Scientist: The target is the gammaproteobacterial ATP-dependent Clp protease adapter protein ClpS: MKNEVNKEYTTNLEALTETGEPPLYAVVVHNDDFTPMEFVVGILEKFFFMDRQQAAQTMLEAHTNGKAACGIFSKDYAESKIVQVIEYAHTHEHPLHCSMEVA

The starting nanobody, numbered sequentially along its chain, is: EVQLVESGGGLVKPGGSLRLSCAASGFTFSSYTMAWFRQAPGKEREFVSAIFPSGLTFYARSVKGRFTISRDNAKNSLYLQMNSLRAEDTAVYYCAAAGKPISNFKPSTFDYWGQGTLVTVSS

The predicted pose of the binder on its target:
């Protein structure tokens, strides 16, 4: 390592070392009292590839706990899923909220 | 006139089984979400299980793995097979129906109700 680059490289290397594996994100659906239950199950099947039983259980978890994790993904993939879900729900005029959290 | 008539309740020992039936009339059964609720003495009516027109089923955590909901659209009938019965399952069981998409399993979401059938689980 070069001396001048050593400080910036060490700072960049420490950032790279601390993020040697990029963080993963949980995509989370939030409970609401307006989105039909079957629609939420359909979302989980369509966008998170859950089978029907898994999707139903996840939907009930959201009702019980206020939210439920749909899957754990890379940052870009999680962002893409959130956009897809929100746009799909908007097209069907449902207020379903979907977000991401560091896993 | 919409009618929901439950039957099949009775006295059973812990660990036993019962099968409840609900005969429906006065609406297009195949297009309704059907559910079972129960009410124990001194408690509020609670969700047990539901089956949607699509065939999708839901179970309360306390009954999952022990109870099985089913429907026969040709007979306009809803069923609840109850296995491994426990004392805490003692309640009046109600059949309920909702004609529109539902967003929760609160009793207020369901449009039609039966009169109930008593299930007693006791040694």
């Amino acid at each position: 390592m070069k001396n001048e680059v050593n400080k910036e490289y060490t700072t960049n290397l420490e950032a790279l070392t601390e993020t040697g594996e990029p963080p993963l994100y949980a995509v989370v659906v939030h409970n609401d009292d307006f989105t039909p239950m079957e629609f939420v199950v359909g979302i989980l099947e369509k966008f998170f590839f859950m089978d029907r039983q898994q999707a139903a259980q996840t939907m009930l978890e959201a009702h019980t706990n206020g939210k439920a994790a749909c899957g754990i993904f890379s940052k870009d993939y999680a962002e893409s899923k959130i956009v897809q879900v929100i746009e799909y729900a908007h097209t069907h005029e449902h207020p379903l909220h979907c977000s991401m959290e560091v896993a | 006139e919409v009618q929901l008539v439950e039957s099949g309740g009775g006295l059973v020992k812990p660990g036993g089984s019962l099968r409840l039936s609900c005969a429906a009339s006065g609406f297009t059964f195949s297009s309704y979400t059907m559910a079972w609720f129960r009410q124990a003495p001194g408690k509020e009516r609670e969700f047990v299980s539901a089956i949607f027109p699509s065939g999708l089923t839901f179970y309360a955590r306390s009954v999952k793995g022990r109870f099985t909901i089913s429907r026969d659209n040709a007979k306009n009938s809803l069923y609840l097979q109850m296995n491994s019965l426990r004392a805490e399952d003692t309640a009046v069981y109600y059949c309920a129906a909702a004609g529109k998409p539902i967003s929760n399993f609160k009793p207020s979401t369901f449009d039609y109700w039966g009169q109930g059938t008593l299930v007693t689980v006791s040694s």

None of these binders has been made or assayed, so all structures and binding effects are predictions.

What does the nanobody mutant Ser54Glu + Leu56Gln do?

Colleague: In CDR2, Ser54 hydrogen-bonds to target Glu38 and Arg52, while Leu56 rests against target Val41 and Arg52. Predicted affinity falls sharply, and no reliable pose emerges. Glutamate may repel Glu38, and glutamine may weaken a hydrophobic contact.

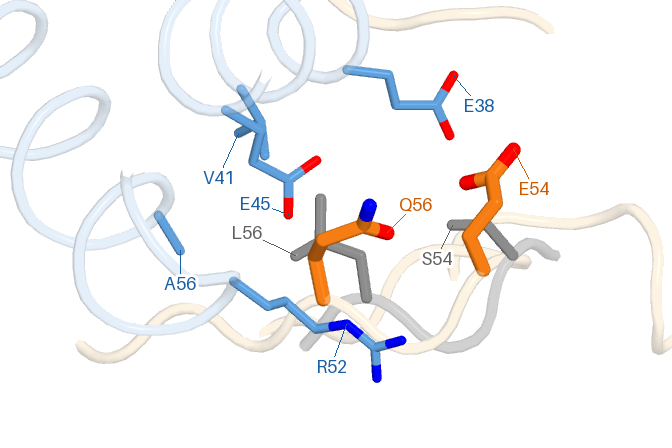
Ser54Glu + Leu56Gln is shown with old side chains gray, new ones orange, and target Glu38, Val41, Glu45, Arg52 and Ala56 blue. Each close-up shows one of several predicted models, with close polar atoms joined by dashes; the description keeps to bonds found in a majority of the models.

Scientist: What about Pro53Val + Leu56Ile in the same loop?

Colleague: Pro53 has no steady target contact, and Leu56 meets target Val41 and Arg52. Predicted affinity hardly moves, so the start remains the running best. Isoleucine keeps both contacts, suggesting that a similar hydrophobic side chain suffices, although binder Ser103 loses its backbone hydrogen bond to target His63.

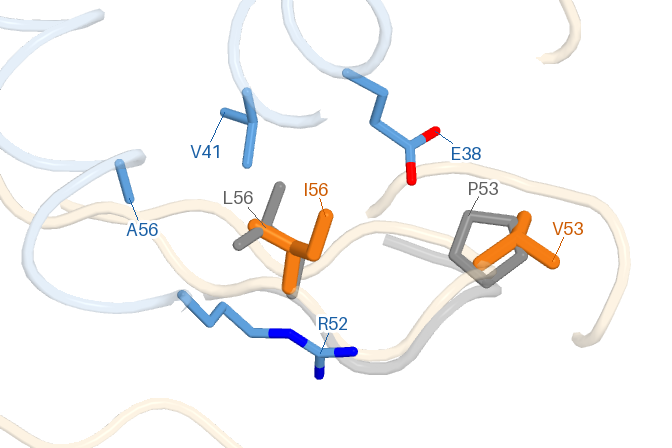
Pro53Val + Leu56Ile appears with target Glu38, Val41, Arg52 and Ala56.

Scientist: And Phe52Tyr + Pro101Leu?

Colleague: Phe52 in CDR2 lies against target Met37 and Glu38, and Pro101 in CDR3 against target Pro36. The pair is strongly disfavored by the calculation. The binder cannot be placed confidently, perhaps because the added hydroxyl or larger leucine crowds this patch.

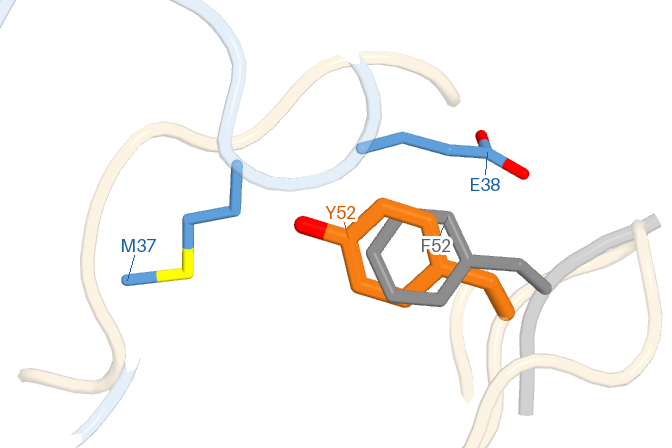
Phe52Tyr is drawn with target Met37 and Glu38.

Scientist: How does Phe58Val + Pro101Leu + Ser103Phe fare?

Colleague: Phe58 in CDR2 covers target Ala56 and Met59, and Pro101 touches target Pro36. Ser103 in CDR3 hydrogen-bonds to the target backbone at Phe34 and Thr35. This mutant is expected to reduce affinity. Its pose is uncertain, but valine offers less packing surface and phenylalanine lacks serine's hydroxyl, either of which could matter.

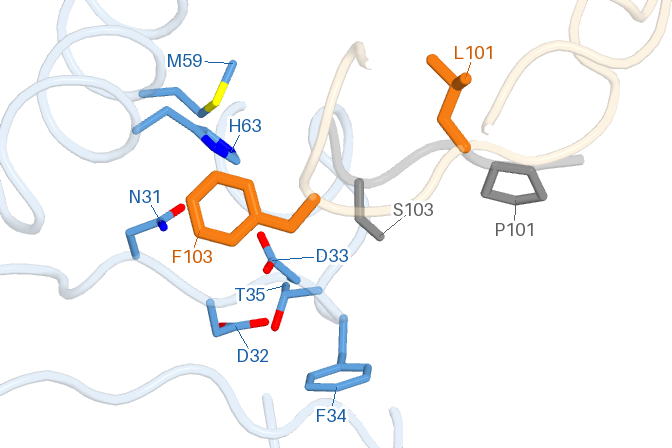
Pro101Leu + Ser103Phe is overlaid on the earlier pose, with target residues including Asp33, Phe34, Thr35 and His63.

Scientist: What happens with Thr33Ala + Lys106Arg?

Colleague: Binder Thr33 in CDR1 makes no lasting contact, and Lys106 in CDR3 only grazes target Asp33. Predicted affinity rises, making this the running best. Arg106 forms a salt bridge with Asp33, plausibly helped by its broad guanidinium group, though neither substitution is isolated here. Binder Phe58 and Asn104 gain packing against target Val41 and His63 respectively, while binder Ser103 loses its bond to His63.

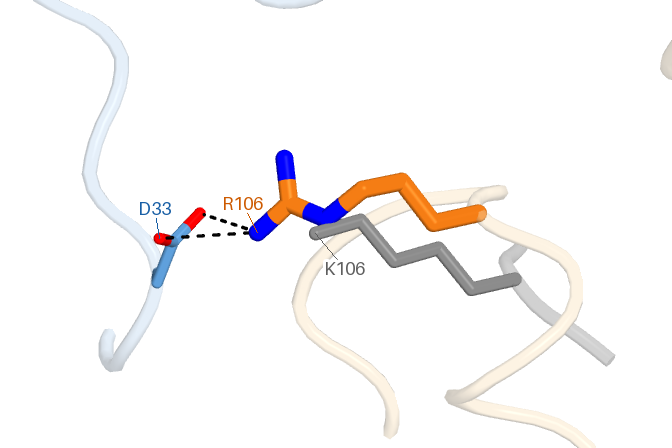
Lys106Arg is shown with target Asp33.

Scientist: From there, what does Leu56Asp + Phe58Met + Phe105Ile do?

Colleague: Leu56 touches target Glu38, Val41 and Arg52; Phe58 touches target Val41, Ala56 and Met59; and Phe105 in CDR3 touches target Met37 and Leu60. The combination is predicted to diminish binding greatly. No dependable pose results, and a carboxylate near Val41 and acidic Glu38 is one plausible cause.

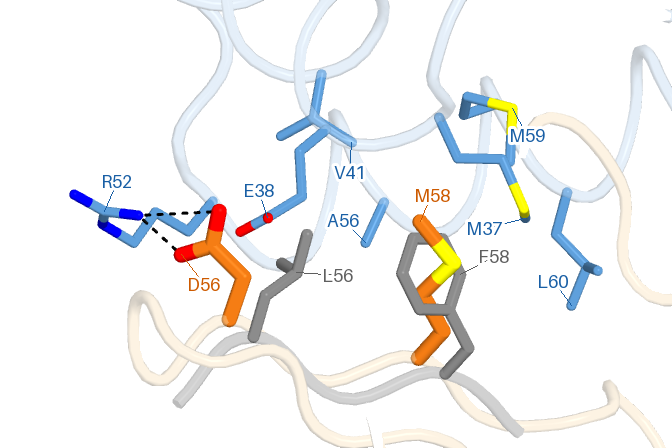
Leu56Asp + Phe58Met appears with target residues including Glu38, Val41, Arg52 and Met59.

Scientist: And Phe52Tyr + Ser103Lys + Asn104Leu?

Colleague: Phe52 contacts target Glu38, Ser103 bonds to the target backbone at Phe34 and Thr35, and Asn104 leans on target His63. Predicted affinity falls steeply, without a trustworthy pose. Both mutants containing Tyr52 fare poorly, which casts suspicion on its hydroxyl without proving it responsible.

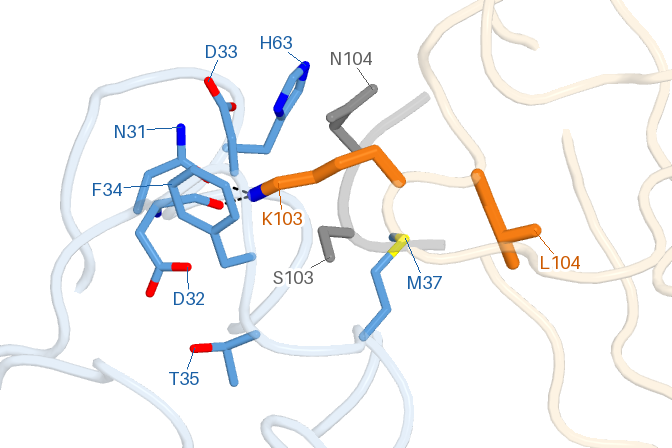
Ser103Lys + Asn104Leu is drawn with target residues including Asp33, Phe34, Thr35 and His63.

Scientist: What about Ser31Asp + Phe105Leu + Ser108Gly?

Colleague: Neither serine, in CDR1 and CDR3 respectively, has a steady contact. Phe105 meets target Met37 and Leu60, and its backbone bonds to target His63. The mutant is expected to enhance affinity and becomes the running best. Leu105 keeps Met37 and His63 but gives up Leu60, while binder Phe58 now reaches Met37. The smaller leucine may let the interface settle, although the other substitutions could contribute.

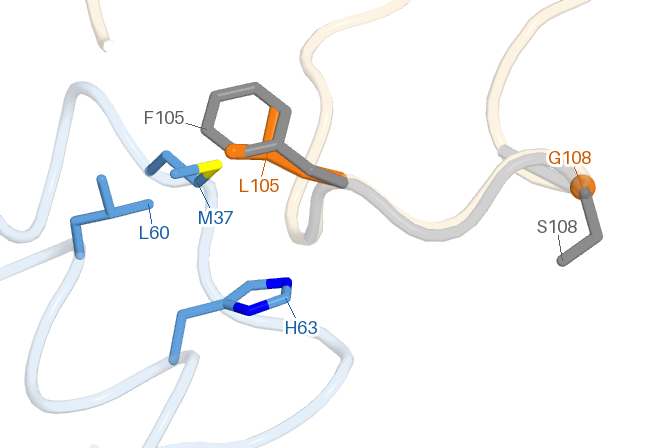
Phe105Leu + Ser108Gly is shown with target Met37, Leu60 and His63.

Scientist: How does Phe58Tyr + Ile102Leu compare?

Colleague: Phe58 sits among target Met37, Val41, Ala56 and Met59, and Ile102 in CDR3 shares a backbone-to-backbone hydrogen bond with Met37. The calculation heavily disfavors this pair. Leu102 keeps that bond, and Tyr58 loses only Val41. A hydroxyl may suit this nonpolar patch poorly, but the contacts hardly explain so large an effect.

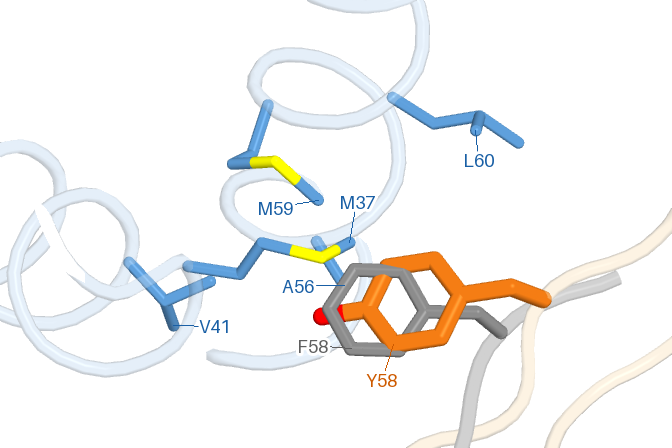
Phe58Tyr appears with target Met37, Val41, Ala56, Met59 and Leu60.

Scientist: And Phe52Arg + Ser54Arg + Phe58Glu?

Colleague: Phe52 and Ser54 both engage target Glu38, while Phe58 occupies that nonpolar patch. Predicted affinity falls far below the running best, with the pose unresolved. Replacing both aromatic rings with charged groups probably sacrifices packing, whatever attraction the arginines offer Glu38.

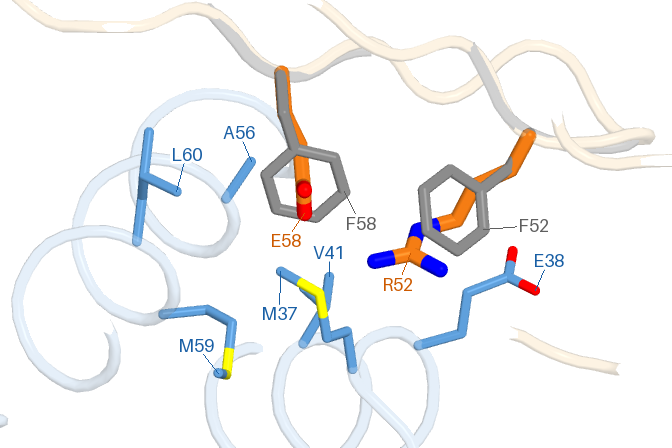
Phe52Arg + Phe58Glu is overlaid on the earlier pose, with target residues including Met37, Glu38, Val41 and Met59.

Scientist: What does Pro53Ser + Ser103Arg do?

Colleague: Pro53 lacks a stable contact, whereas Ser103 touches target Asp33 and Phe34 and bonds to the backbone of Phe34 and Thr35. This pair is predicted to boost binding and joins the running best. Arg103 keeps the Phe34 contacts, drops Asp33 and Thr35, and reaches target Pro36. Binder Asn104 now packs against Asp33 and bonds to its backbone. Arginine's length may help, or removing proline may relax CDR2.

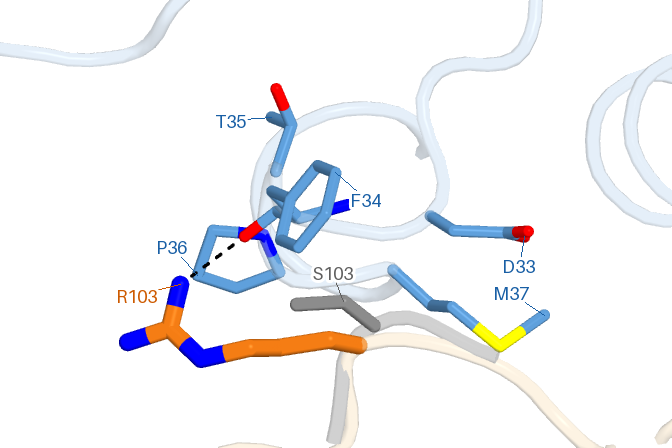
Ser103Arg is drawn with target Asp33 through Met37.

Scientist: What about Ser54Asp + Arg103Ser + Arg106Lys?

Colleague: Ser54 bonds to target Glu38 and Arg52, Arg103 contacts target Phe34 and Pro36, and Arg106 engages target Asp33 and His63. A large reduction in affinity is expected. Asp54 forms a salt bridge with Arg52 but sits near Glu38, where repulsion probably outweighs that gain. Lys106 keeps its salt bridge, but Ser103 loses Pro36, binder Asn104 loses Asp33, and binder Leu105 and Lys106 lose His63.

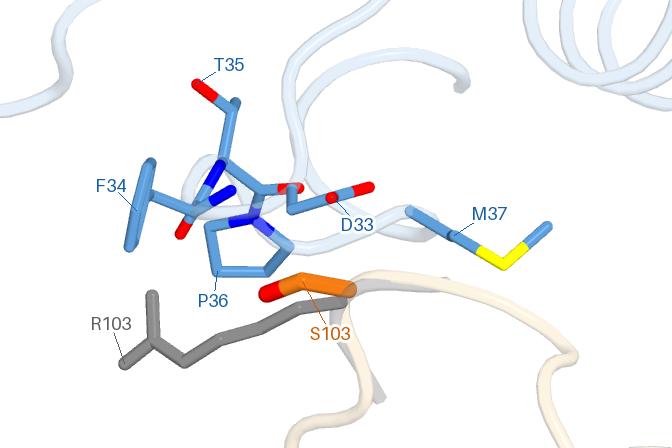
Arg103Ser is shown with target Asp33 through Met37.

Scientist: And Ser54Asp + Thr57Leu + Arg106Lys?

Colleague: Ser54 and Arg106 start with those same partners, and Thr57 in CDR2 just brushes target Ala56. Again, predicted affinity falls sharply. Leu57 remains peripheral and Lys106 retains both contacts, so the proximity of Asp54 to target Glu38 seems a likely cause. Binder Phe58 and Asn104 also lose target Met59 and Asp33 respectively.

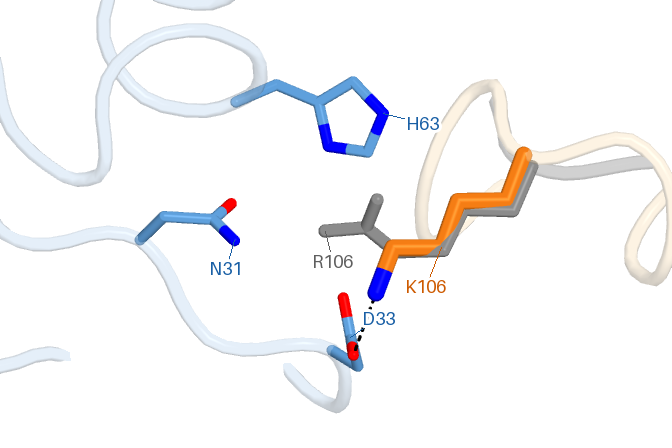
Arg106Lys appears with target Asn31, Asp33 and His63.

Scientist: How does Ser54Glu + Ile102Phe fare?

Colleague: Ser54 bonds to target Glu38 and Arg52, and Ile102 to the backbone of target Met37. The mutant is strongly disfavored by the calculation. Glu54 loses serine's bonds and lies near Glu38, again suggesting repulsion. Phe102 keeps the backbone bond and adds packing against Glu38, while binder Arg103 loses target Pro36.

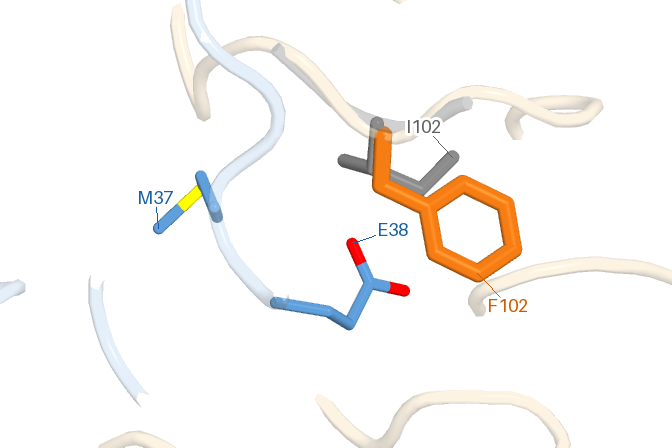
Ile102Phe is drawn with target Met37 and Glu38.

Scientist: What happens with Arg103Ser + Leu105Phe + Arg106Lys?

Colleague: Arg103 contacts target Phe34 and Pro36, Leu105 target Met37 and His63, and Arg106 target Asp33 and His63. Restoring the starting residues is predicted to diminish binding substantially. Phe105 regains target Leu60, but these positions lose Pro36 and His63. Binder Phe47, Phe58 and Asn104 also lose packing against target Leu60, Met37 and Asp33 respectively. The salt bridge survives, so disturbed packing, perhaps from the bulkier ring, may be responsible.

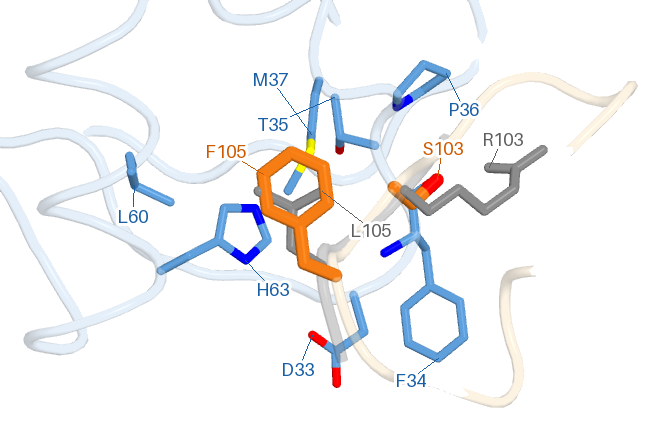
Arg103Ser + Leu105Phe is shown with target Asp33 through Met37, Leu60 and His63.

Scientist: And Lys100Ser + Arg103Ser?

Colleague: Lys100 in CDR3 has no consistent partner, while Arg103 touches target Phe34 and Pro36. Predicted affinity is essentially unchanged, and the running best stands. Ser103 keeps the packing and backbone bond at Phe34, suggesting that arginine's reach to Pro36 is dispensable here.

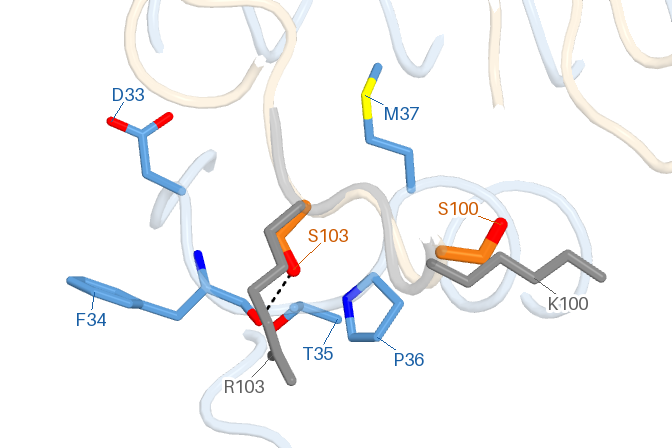
Lys100Ser + Arg103Ser appears with target Asp33 through Met37.

Scientist: Which design is best overall?

Colleague: It carries Ser31Asp + Thr33Ala + Pro53Ser + Ser103Arg + Phe105Leu + Lys106Arg + Ser108Gly. The calculation strongly favors it over the start and models its interface confidently. Its sequence is: EVQLVESGGGLVKPGGSLRLSCAASGFTFSDYAMAWFRQAPGKEREFVSAIFSSGLTFYARSVKGRFTISRDNAKNSLYLQMNSLRAEDTAVYYCAAAGKPIRNLRPGTFDYWGQGTLVTVSS

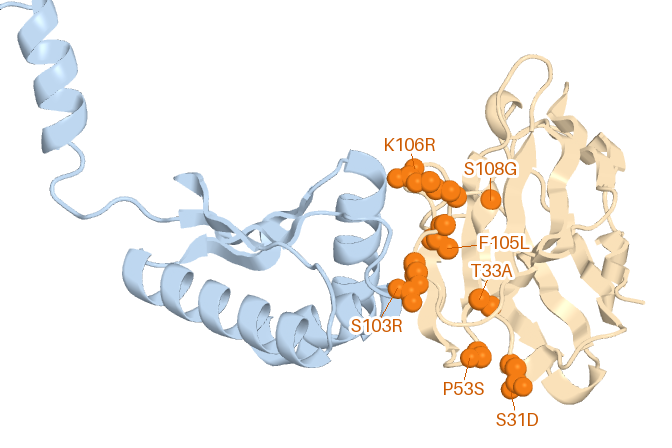
The whole complex shows the target pale blue, the binder pale orange, and side chains differing from the start as orange spheres.

Scientist: So what does ClpS want from a binder?

Colleague: In CDR2, the predictions favor phenylalanines at 52 and 58 around target Met37, leucine or isoleucine at 56 against target Val41, and a small, neutral serine at 54 bonding to target Glu38 and Arg52.

In CDR3, they favor Pro101 against target Pro36, Ile102 bonded to the Met37 backbone, and a hydrogen-bond donor such as arginine or serine at 103 for the target's Phe34 backbone. Polar Asn104 and positive Arg106 engage target Asp33 and His63, with aliphatic Leu105 against Met37.

They disfavor acidic residues at binder positions 54 and 56, polar or charged replacements for Phe52 and Phe58, and smaller side chains at 58. Because every mutant combines substitutions, these individual preferences remain inferences.